The target is an invasion associated locus B family protein from a Devosia species. Its binding site is a face of β-strands bordered by loops and helices, where aromatic and aliphatic side chains lie among polar and charged ones.

Target sequence: MRLMTRGNFTRILACALLLSPTGLSSVVAQEVEKLGTFQFWTAWKGSDANGLLCYVSSQPQQALPTNVNRDPIHFLVIDRKGLGTSNEVQTLVGYPLETDSTPEVSIDGRSYDMVVEGSAAWLASASEEGAFVAAMKAGSEMIVKARSQRGTDTTDTYSLLGVTAALNKINSDCN

The starting design is a 64-residue minibinder with two helices: QKRSADDLRRFFKSRRKELAEQYSPLLDALKQSISNGDDDSEAYYIFIKIIITQPSRFFNRYFQ

Predicted starting complex, target first:
């Protein structure tokens, strides 16, 4: 049982350490471990220079328009235990977002505004993050609408199935 | 000890630039590996992005 759940193949330790020999010895060793996949959501545990960093992530089930090159697209809920913060809602849209734009994330038709920096967006109101995560746990579908610096509108559709189980996993294991 | 708003703005801007310079070559290499179908590289790419976006989160919350 434990050997199968340990899954050494789930550890992503050495990839970056092997990619740049000139930088390996000067970079703080950073590790991330997959804790489990729960339907459409995956739970992760890692550490950085500030301490424990745990999160859940998902990829969109549909990313429109098709036939455009985008860097990896993810939606995230992050606990930065080393910094004492929780429920940080972030999405990585895979392109430079239009400066000062306000992307919109909706859960089952209810919308929330986001703020942008580079290819990342966060909820506009920090006080809404707890309620937003509760809405994720109760919801079925989440849609992110954003605009690139070059003027392309994107629509990314996520399933929320498994997000509660993934969040419970990090709450249990981020120690 | 308190920092003025301008000191905090300069600090976050400097930290953001520093992290971008430190991690940019690694992120570029990971993106290449991802385009070649390496799922482990994608997981690590996302982890690095989470690490380096912390100064941007604080900047956006204090200075928007």
């Amino acid at each position: 049982m434990r050997l199968m759940t340990r899954g050494n193949f789930t550890r992503i330790l050495a990839c970056a350490l092997l990619l740049s020999p000139t930088g390996l010895s000067s970079v703080v060793a950073q590790e991330v471990e997959k804790l489990g996949t729960f339907q459409f959501w995956t739970a992760w545990k890692g550490s950085d220079a500030n301490g424990l960093l745990c999160y859940v992530s998902s990829q969109p089930q549909q990313a429109l328009p098709t036939n455009v090159n985008r860097d990896p697209i993810h939606f995230l809920v992050i606990d930065r235990k080393g910094l004492g913060t929780s429920n940080e809602v972030q999405t990585l849209v895979g392109y430079p977002l239009e400066t000062d734009s306000t992307p919109e994330v909706s859960i089952d038709g209810r919308s929330y505004d986001m703020v942008v920096e580079g290819s990342a967006a966060w909820l506009a109101s920090a006080s809404e993050e707890g309620a937003f995560v509760a809405a994720m746990k109760a919801g079925s579908e989440m849609i992110v609408k954003a605009r690139s610096q070059r003027g392309t509108d994107t629509t990314d559709t996520y399933s929320l199935l498994g997000v509660t189980a993934a969040l419970n996993k990090i709450n249990s294991d981020c120690n | 000890q308190k920092r003025s708003a301008d000191d905090l703005r300069r600090f976050f801007k400097s930290r953001r630039k520093e992290l971008a310079e430190q991690y940019s070559p690694l992120l570029d290499a990971l993106k290449q590996s991802i385009s070649n179908g390496d799922d482990d590289s994608e997981a690590y790419y996302i982890f690095i992005k989470i690490i380096i976006t912390q100064p941007s989160r604080f900047f956006n919350r204090y200075f928007q």

Helix 2 of the binder lies across target strand residues including W44, Y55, H74, L76 and W122, while helix 1 reaches target D71, P72 and E117. All structures and binding effects described here come from computation, not experiment. Substitutions always refer to the binder, and the target's residues are identified as such.

What does Q54→Y + N60→R do to the starting design? In helix 2, Q54 rests against target R80 and L83, and N60 grazes target V115 and W122. Computed binding goes down, so the starting design stays. Y54 keeps the same partners, and R60 meets target W122 and hydrogen-bonds to the backbone of target L123. However, the binder shifts and T53 loses its hydrogen bond to target Q90, which may outweigh the gains.

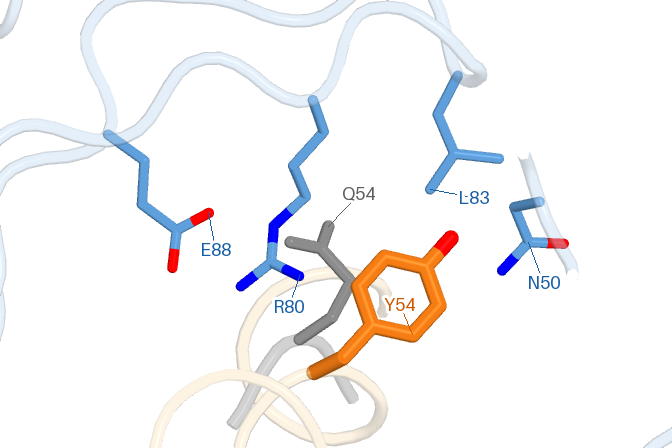
Q54→Y beside target R80 and L83, with the old side chain in gray, the new one in orange and target residues in blue. These views use one predicted model apiece and draw its polar contacts as dashes; the text counts only contacts that most of the models share.

How does L26→V + I50→F fare? L26 in helix 1 touches target L19, while I50 in helix 2 sits among target L53, Y55, L76 and I78, its backbone hydrogen-bonded to target R80. Computed binding goes down sharply, and the pair is dropped. No reliable bound arrangement emerges. The ring may be too bulky for that hydrophobic patch, but there are no contacts to confirm this.

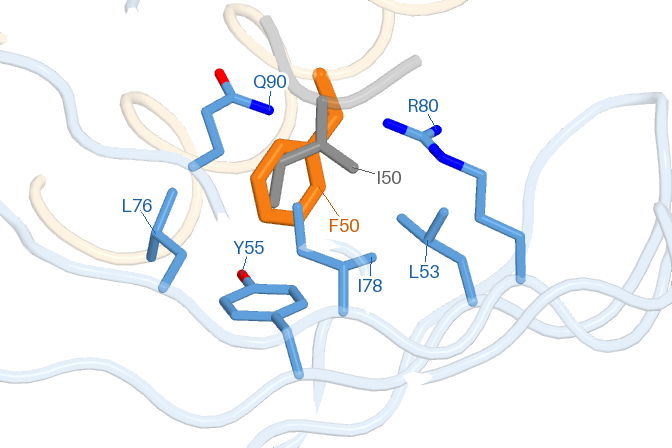
I50→F among target L53, Y55, L76 and I78.

What follows from A43→K + I51→N in helix 2, where A43 lies against target W44 and I51 against target D48? Computed binding goes down, and neither is kept. K43 retains target W44 and hydrogen-bonds to the backbone of target V32, but N51 makes little contact. The binder moves and I46 leaves target L92, perhaps to make room for the longer lysine.

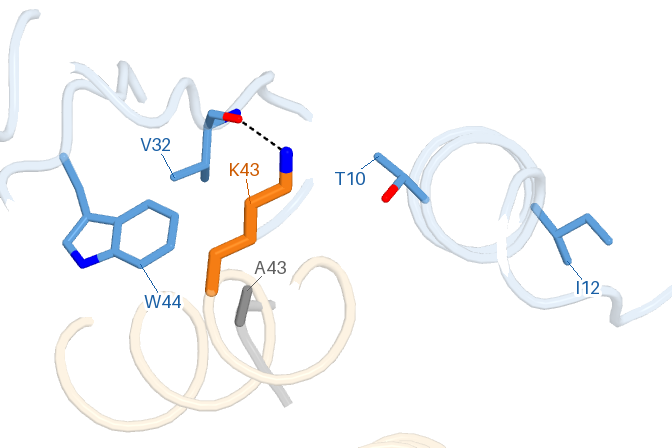
A43→K near target V32 and W44.

How does the interface respond to D40→L + I50→D? D40 in helix 2 touches target I12, and I50 occupies the hydrophobic patch. Computed binding is about unchanged, so the starting design remains. L40 meets target T10 and W44, while D50 forms a salt bridge with target R80 but sits near the like charges of target D48 and E88. The new packing and salt bridge plausibly offset that repulsion and the loss of isoleucine's contacts.

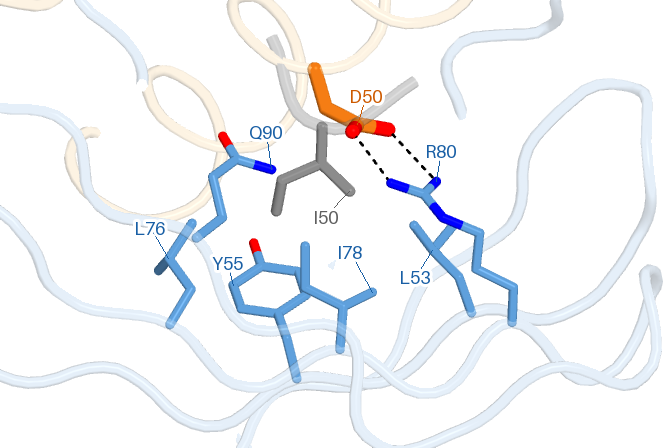
I50→D with target L53, Y55, L76, I78 and R80.

What about F47→N alone? This helix 2 ring spreads over target Q30, E31, V32, G46, L53 and Y55. Computed binding goes down, and phenylalanine stays. N47 touches target V32 and hydrogen-bonds to target Y55 and the backbone of target S47. Polar groups must shed water to form such bonds, so these probably repay less than broad aromatic packing does.

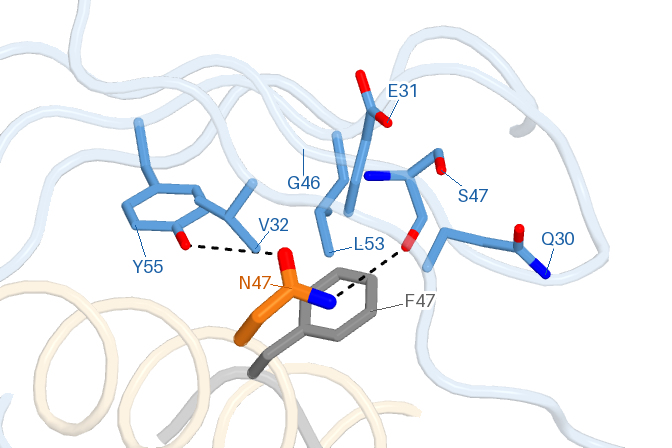
F47→N amid target V32, S47, L53 and Y55.

Where does Q22→H + S56→M lead? Q22 in helix 1 has no lasting partner, and S56 in helix 2 touches target E117 and W122. Computed binding goes up, making this the best design so far. H22 reaches target L24, M56 keeps serine's partners, and in the shifted complex R9 forms a salt bridge with target D100. Methionine may cover the tryptophan more fully, though either substitution could be responsible.

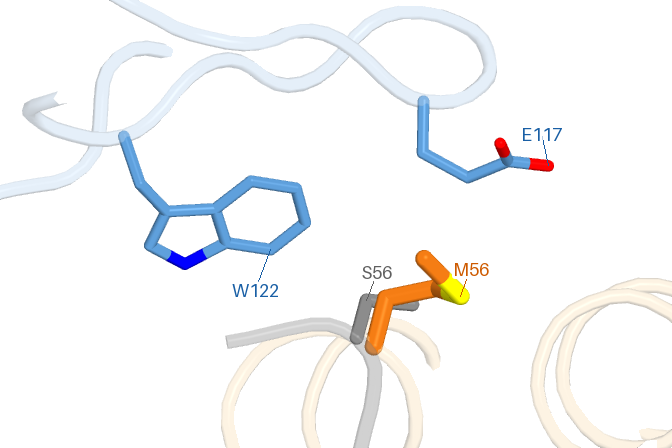
S56→M beside target E117 and W122.

With H22 and M56 carried forward, what does I50→M + F58→L do? I50 still fills its patch, while F58 in helix 2 has no stable target contact. Computed binding goes down, and both are discarded. M50 touches the same hydrophobic residues but lacks the backbone hydrogen bond to target R80, and L58 finds no partner. The cost could lie in that bond, in methionine's flexibility or in altered packing within the binder.

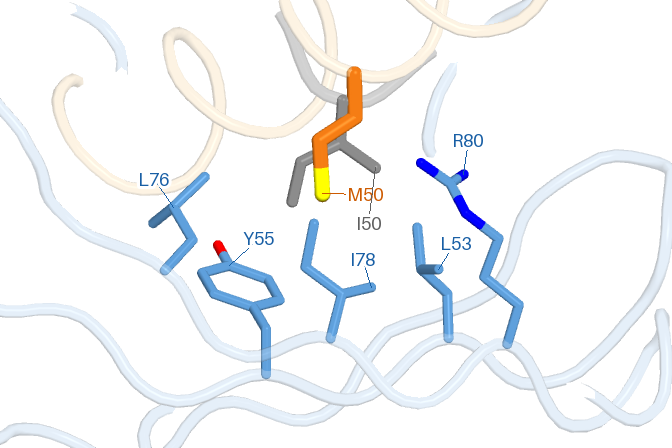
I50→M among target L53, Y55, L76, I78 and R80.

Does F47→Q + Y62→D change the picture? In helix 2, F47 now contacts target Q30, V32, S47 and L53, and Y62 brushes target T85. Computed binding goes down, so the pair is set aside. Q47 keeps target V32 and L53 and hydrogen-bonds to the backbone of target S47, while D62 only skims the region around target A126. As with asparagine, an amide seems a poor replacement for the ring, although D62 may contribute.

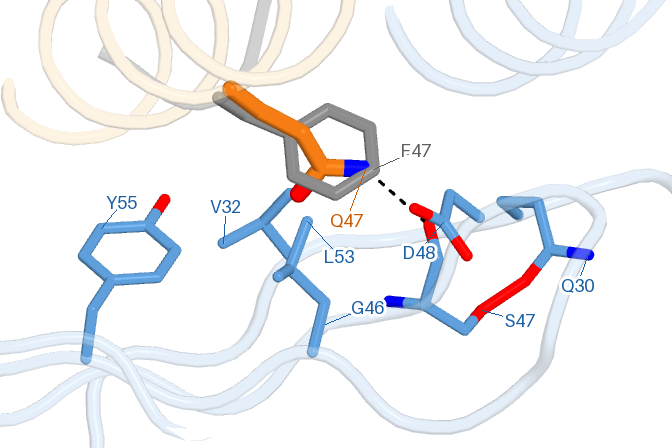
F47→Q near target Q30, V32, S47 and L53.

What comes of K13→R in helix 1, where lysine forms a salt bridge with target E117? Computed binding holds level, and arginine is not adopted. R13 makes the same salt bridge, suggesting that either positive side chain serves. R9 loses its link to target D100 without an evident net cost.

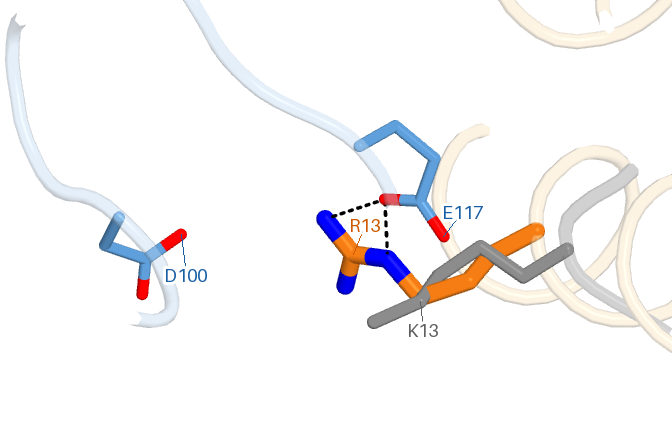
K13→R with target D100 and E117.

How does A43→Q + Q54→R turn out? A43 touches target W44 and hydrogen-bonds through its backbone to target Y55, while Q54 lies against target R80 and L83. Computed binding goes down, and neither is retained. Q43 keeps the tryptophan contact without the hydrogen bond, and R54 brings a positive charge close to target R80. Repulsion is a likely contributor, and the accompanying shift also separates K13 from its salt bridge with target E117.

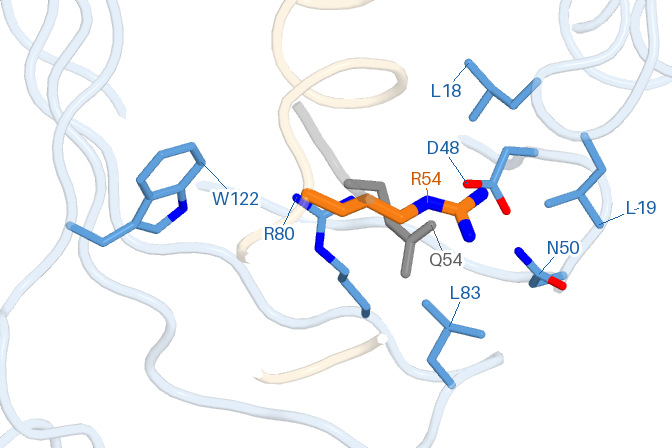
Q54→R beside target R80 and L83.

What is the effect of R9→W + F47→V? R9 in helix 1 pairs with target D100, and F47 covers the surface around target V32 and L53. Computed binding goes down, leaving the best design so far in place. W9 has no lasting contact, and V47 reaches only target V32 and Y55. Hydrophobic character without the ring's breadth may be insufficient, though the lost salt bridge complicates that reading.

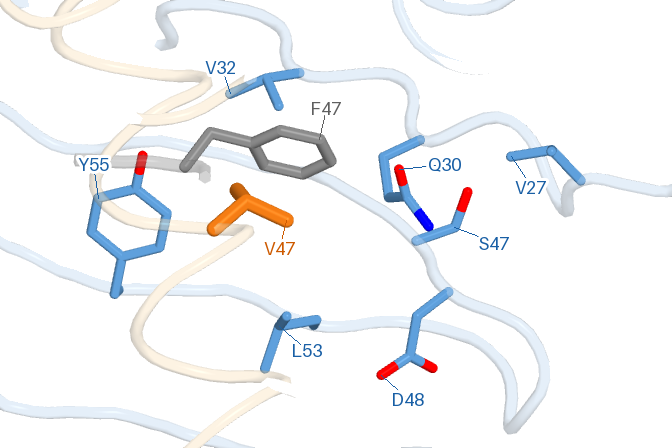
F47→V amid target Q30, V32, L53 and Y55.

What happens with K13→S + Y44→K? K13 has its salt bridge to target E117, and Y44 in helix 2 leans on target V32. Computed binding goes up, and both join the best design so far. S13 hydrogen-bonds to target E117, K44 has no steady partner, and the binder resettles with I51 against target D48. Several other contacts disappear, so the contacts do not readily explain the gain.

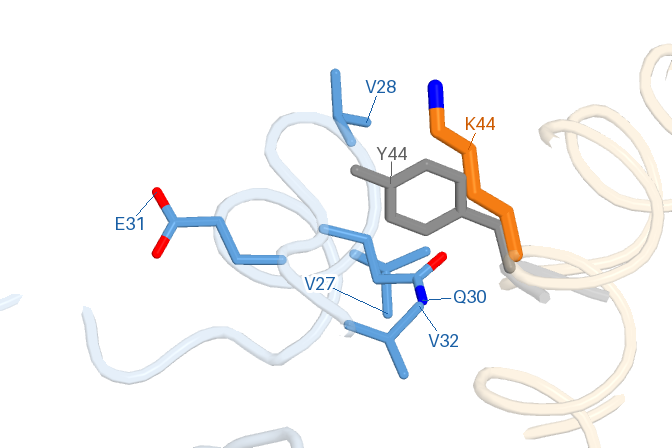
Y44→K near target Q30, E31 and V32.

On this new background, does R61→K matter? R61 in helix 2 only just reaches target A126. Computed binding stays about the same, and arginine remains. K61 settles against target T85 and A126, while Y23 loses contact with target L24. Exchanging one positive side chain for another probably means little at this edge of the site.

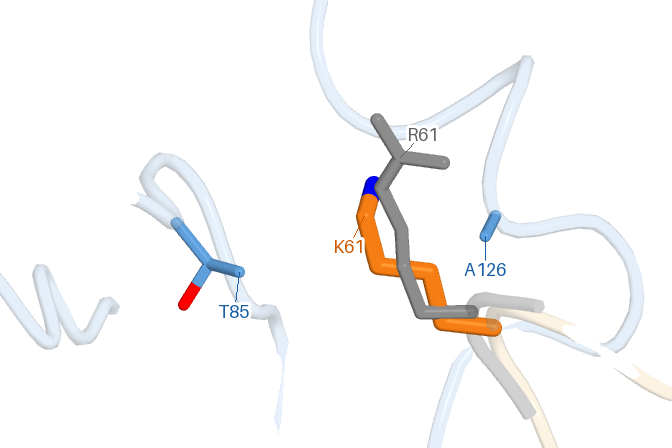
R61→K beside target T85 and A126.

How does helix 1 take L26→Q + K31→H? L26 now grazes target V28, and K31 forms a salt bridge with target D71. Computed binding is essentially unmoved, so neither is carried forward. Q26 lightly touches target Q30, and H31 hydrogen-bonds to target D71. Position 26 appears peripheral here, and the aspartate seems to accept either polar partner.

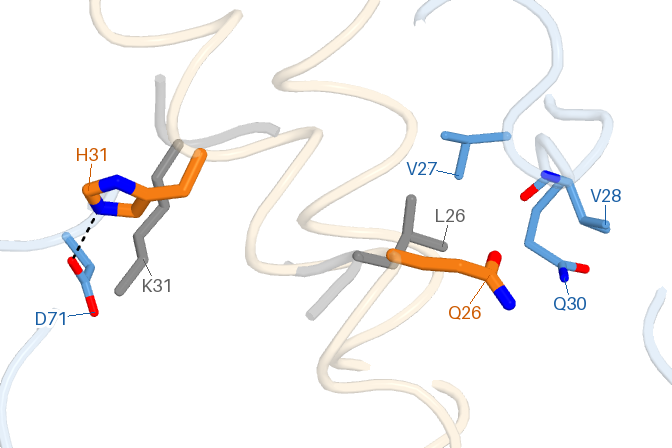
L26→Q + K31→H with target V28, Q30 and D71.

What does Q64→H do at the binder's C-terminus, where glutamine rests on target V115? Computed binding goes down, and Q64 is kept. H64 makes no stable contact, and Y23 parts from target L24. Losing the terminal packing may be the cause, since Y23 also loses that contact in designs whose computed binding holds steady.

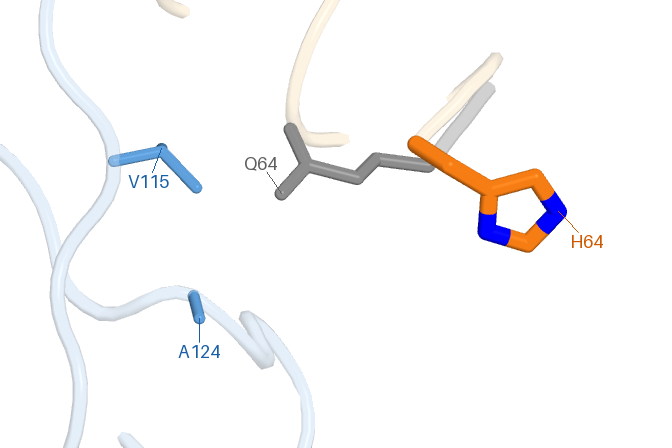
Q64→H near target V115 and A124.

What results from E42→K + A43→K? These helix 2 neighbours both face the target, E42 hydrogen-bonding to target Q59 and H74 and A43 touching target W44. Computed binding goes down by a large margin, and the pair is rejected. K42 keeps the bond to target Q59 but merely rests against target H74. K43 bonds to the backbone of target V32, while F47 loses target G46 and S47. Adjacent long, positive side chains probably disturb a closely fitted stretch.

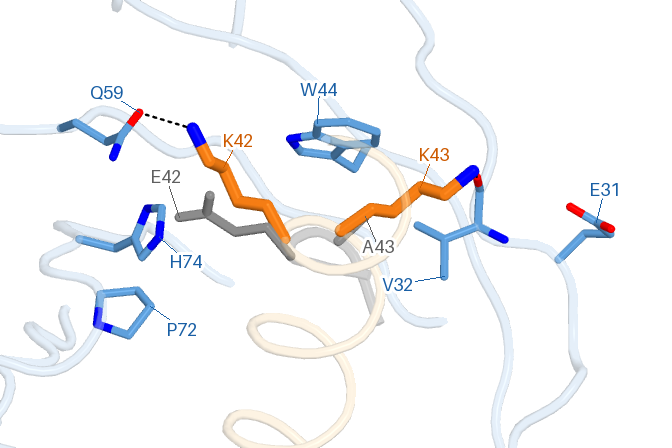
E42→K + A43→K among target V32, W44, Q59 and H74.

How does R57→Y compare, given that this helix 2 arginine forms salt bridges with target E88 and E129? Computed binding shows no clear change, and R57 stays. Y57 lies against target T85, E88 and W122 and hydrogen-bonds to target E129, which also gains a salt bridge from the binder's R61. Added packing and the nearby arginine seem to compensate for the missing charge.

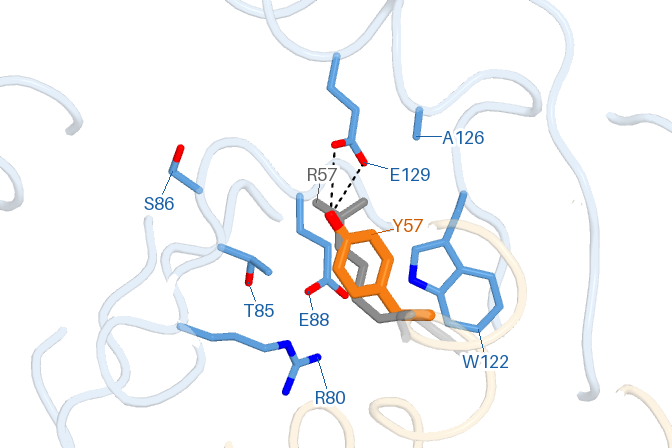
R57→Y with target T85, E88, W122 and E129.

What does T53→N bring? T53 in helix 2 hydrogen-bonds to target R80 and Q90 and also touches target W122. Computed binding goes up, and the substitution is kept. N53 preserves the bond to target Q90 and the tryptophan contact but gives up target R80, while a shift brings I46 onto target Y55. The gain belongs to this substitution and may come from better seating of the helix.

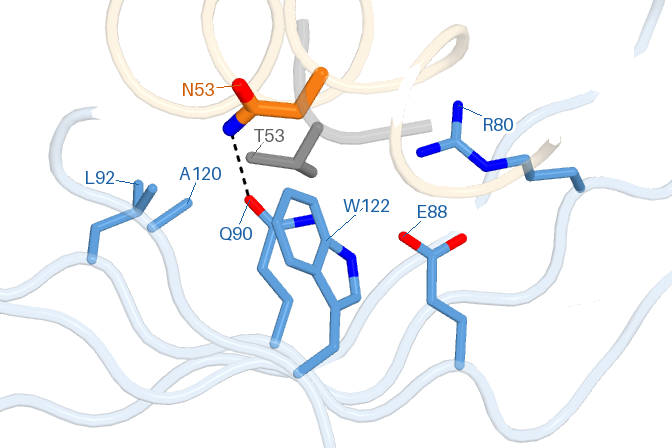
T53→N beside target R80, Q90 and W122.

That design is the best overall. It carries K13→S + Q22→H + Y44→K + T53→N + S56→M, its interface is confidently predicted, and its computed binding is far above that of the start.

Final sequence: QKRSADDLRRFFSSRRKELAEHYSPLLDALKQSISNGDDDSEAKYIFIKIIINQPMRFFNRYFQ

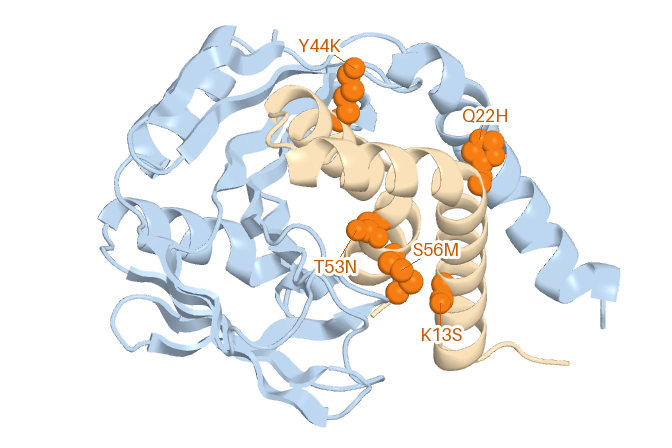
The whole final complex, with the target in pale blue, the binder in pale orange and side chains that differ from the start as orange spheres.

For this target, the predictions favor a binder whose helix 2 lays hydrophobic side chains across the strands: small A43 against target W44, I46 and I50 over target Y55 and L76, and the broad ring of F47 against target V32 and L53. The case for F47 is clearest, because every replacement lowers computed binding, including one made alone. Positions 43 and 50 change only alongside others, and aspartate at 50 is tolerated in the company of L40.

Around that core, the predictions favor matched polar partners: E42 with target Q59 and H74, N53 with target Q90, neutral Q54 beside target R80, and arginine or tyrosine at 57 near target E88 and E129. Helix 1 supplies hydrogen-bond donors or positive charges, from positions 13 and 16 to target E117 and from 31 to target D71. M56 on target W122 is favored together with H22, as is S13 with K44, and glutamine is preferred to histidine at 64.

The predictions argue against shrinking F47 and, on the evidence of paired substitutions, against long side chains at 43, lysines at both 42 and 43, phenylalanine or methionine at 50, and tyrosine or arginine at 54. They favor preserving the ring's broad packing over trading it for extra hydrogen bonds.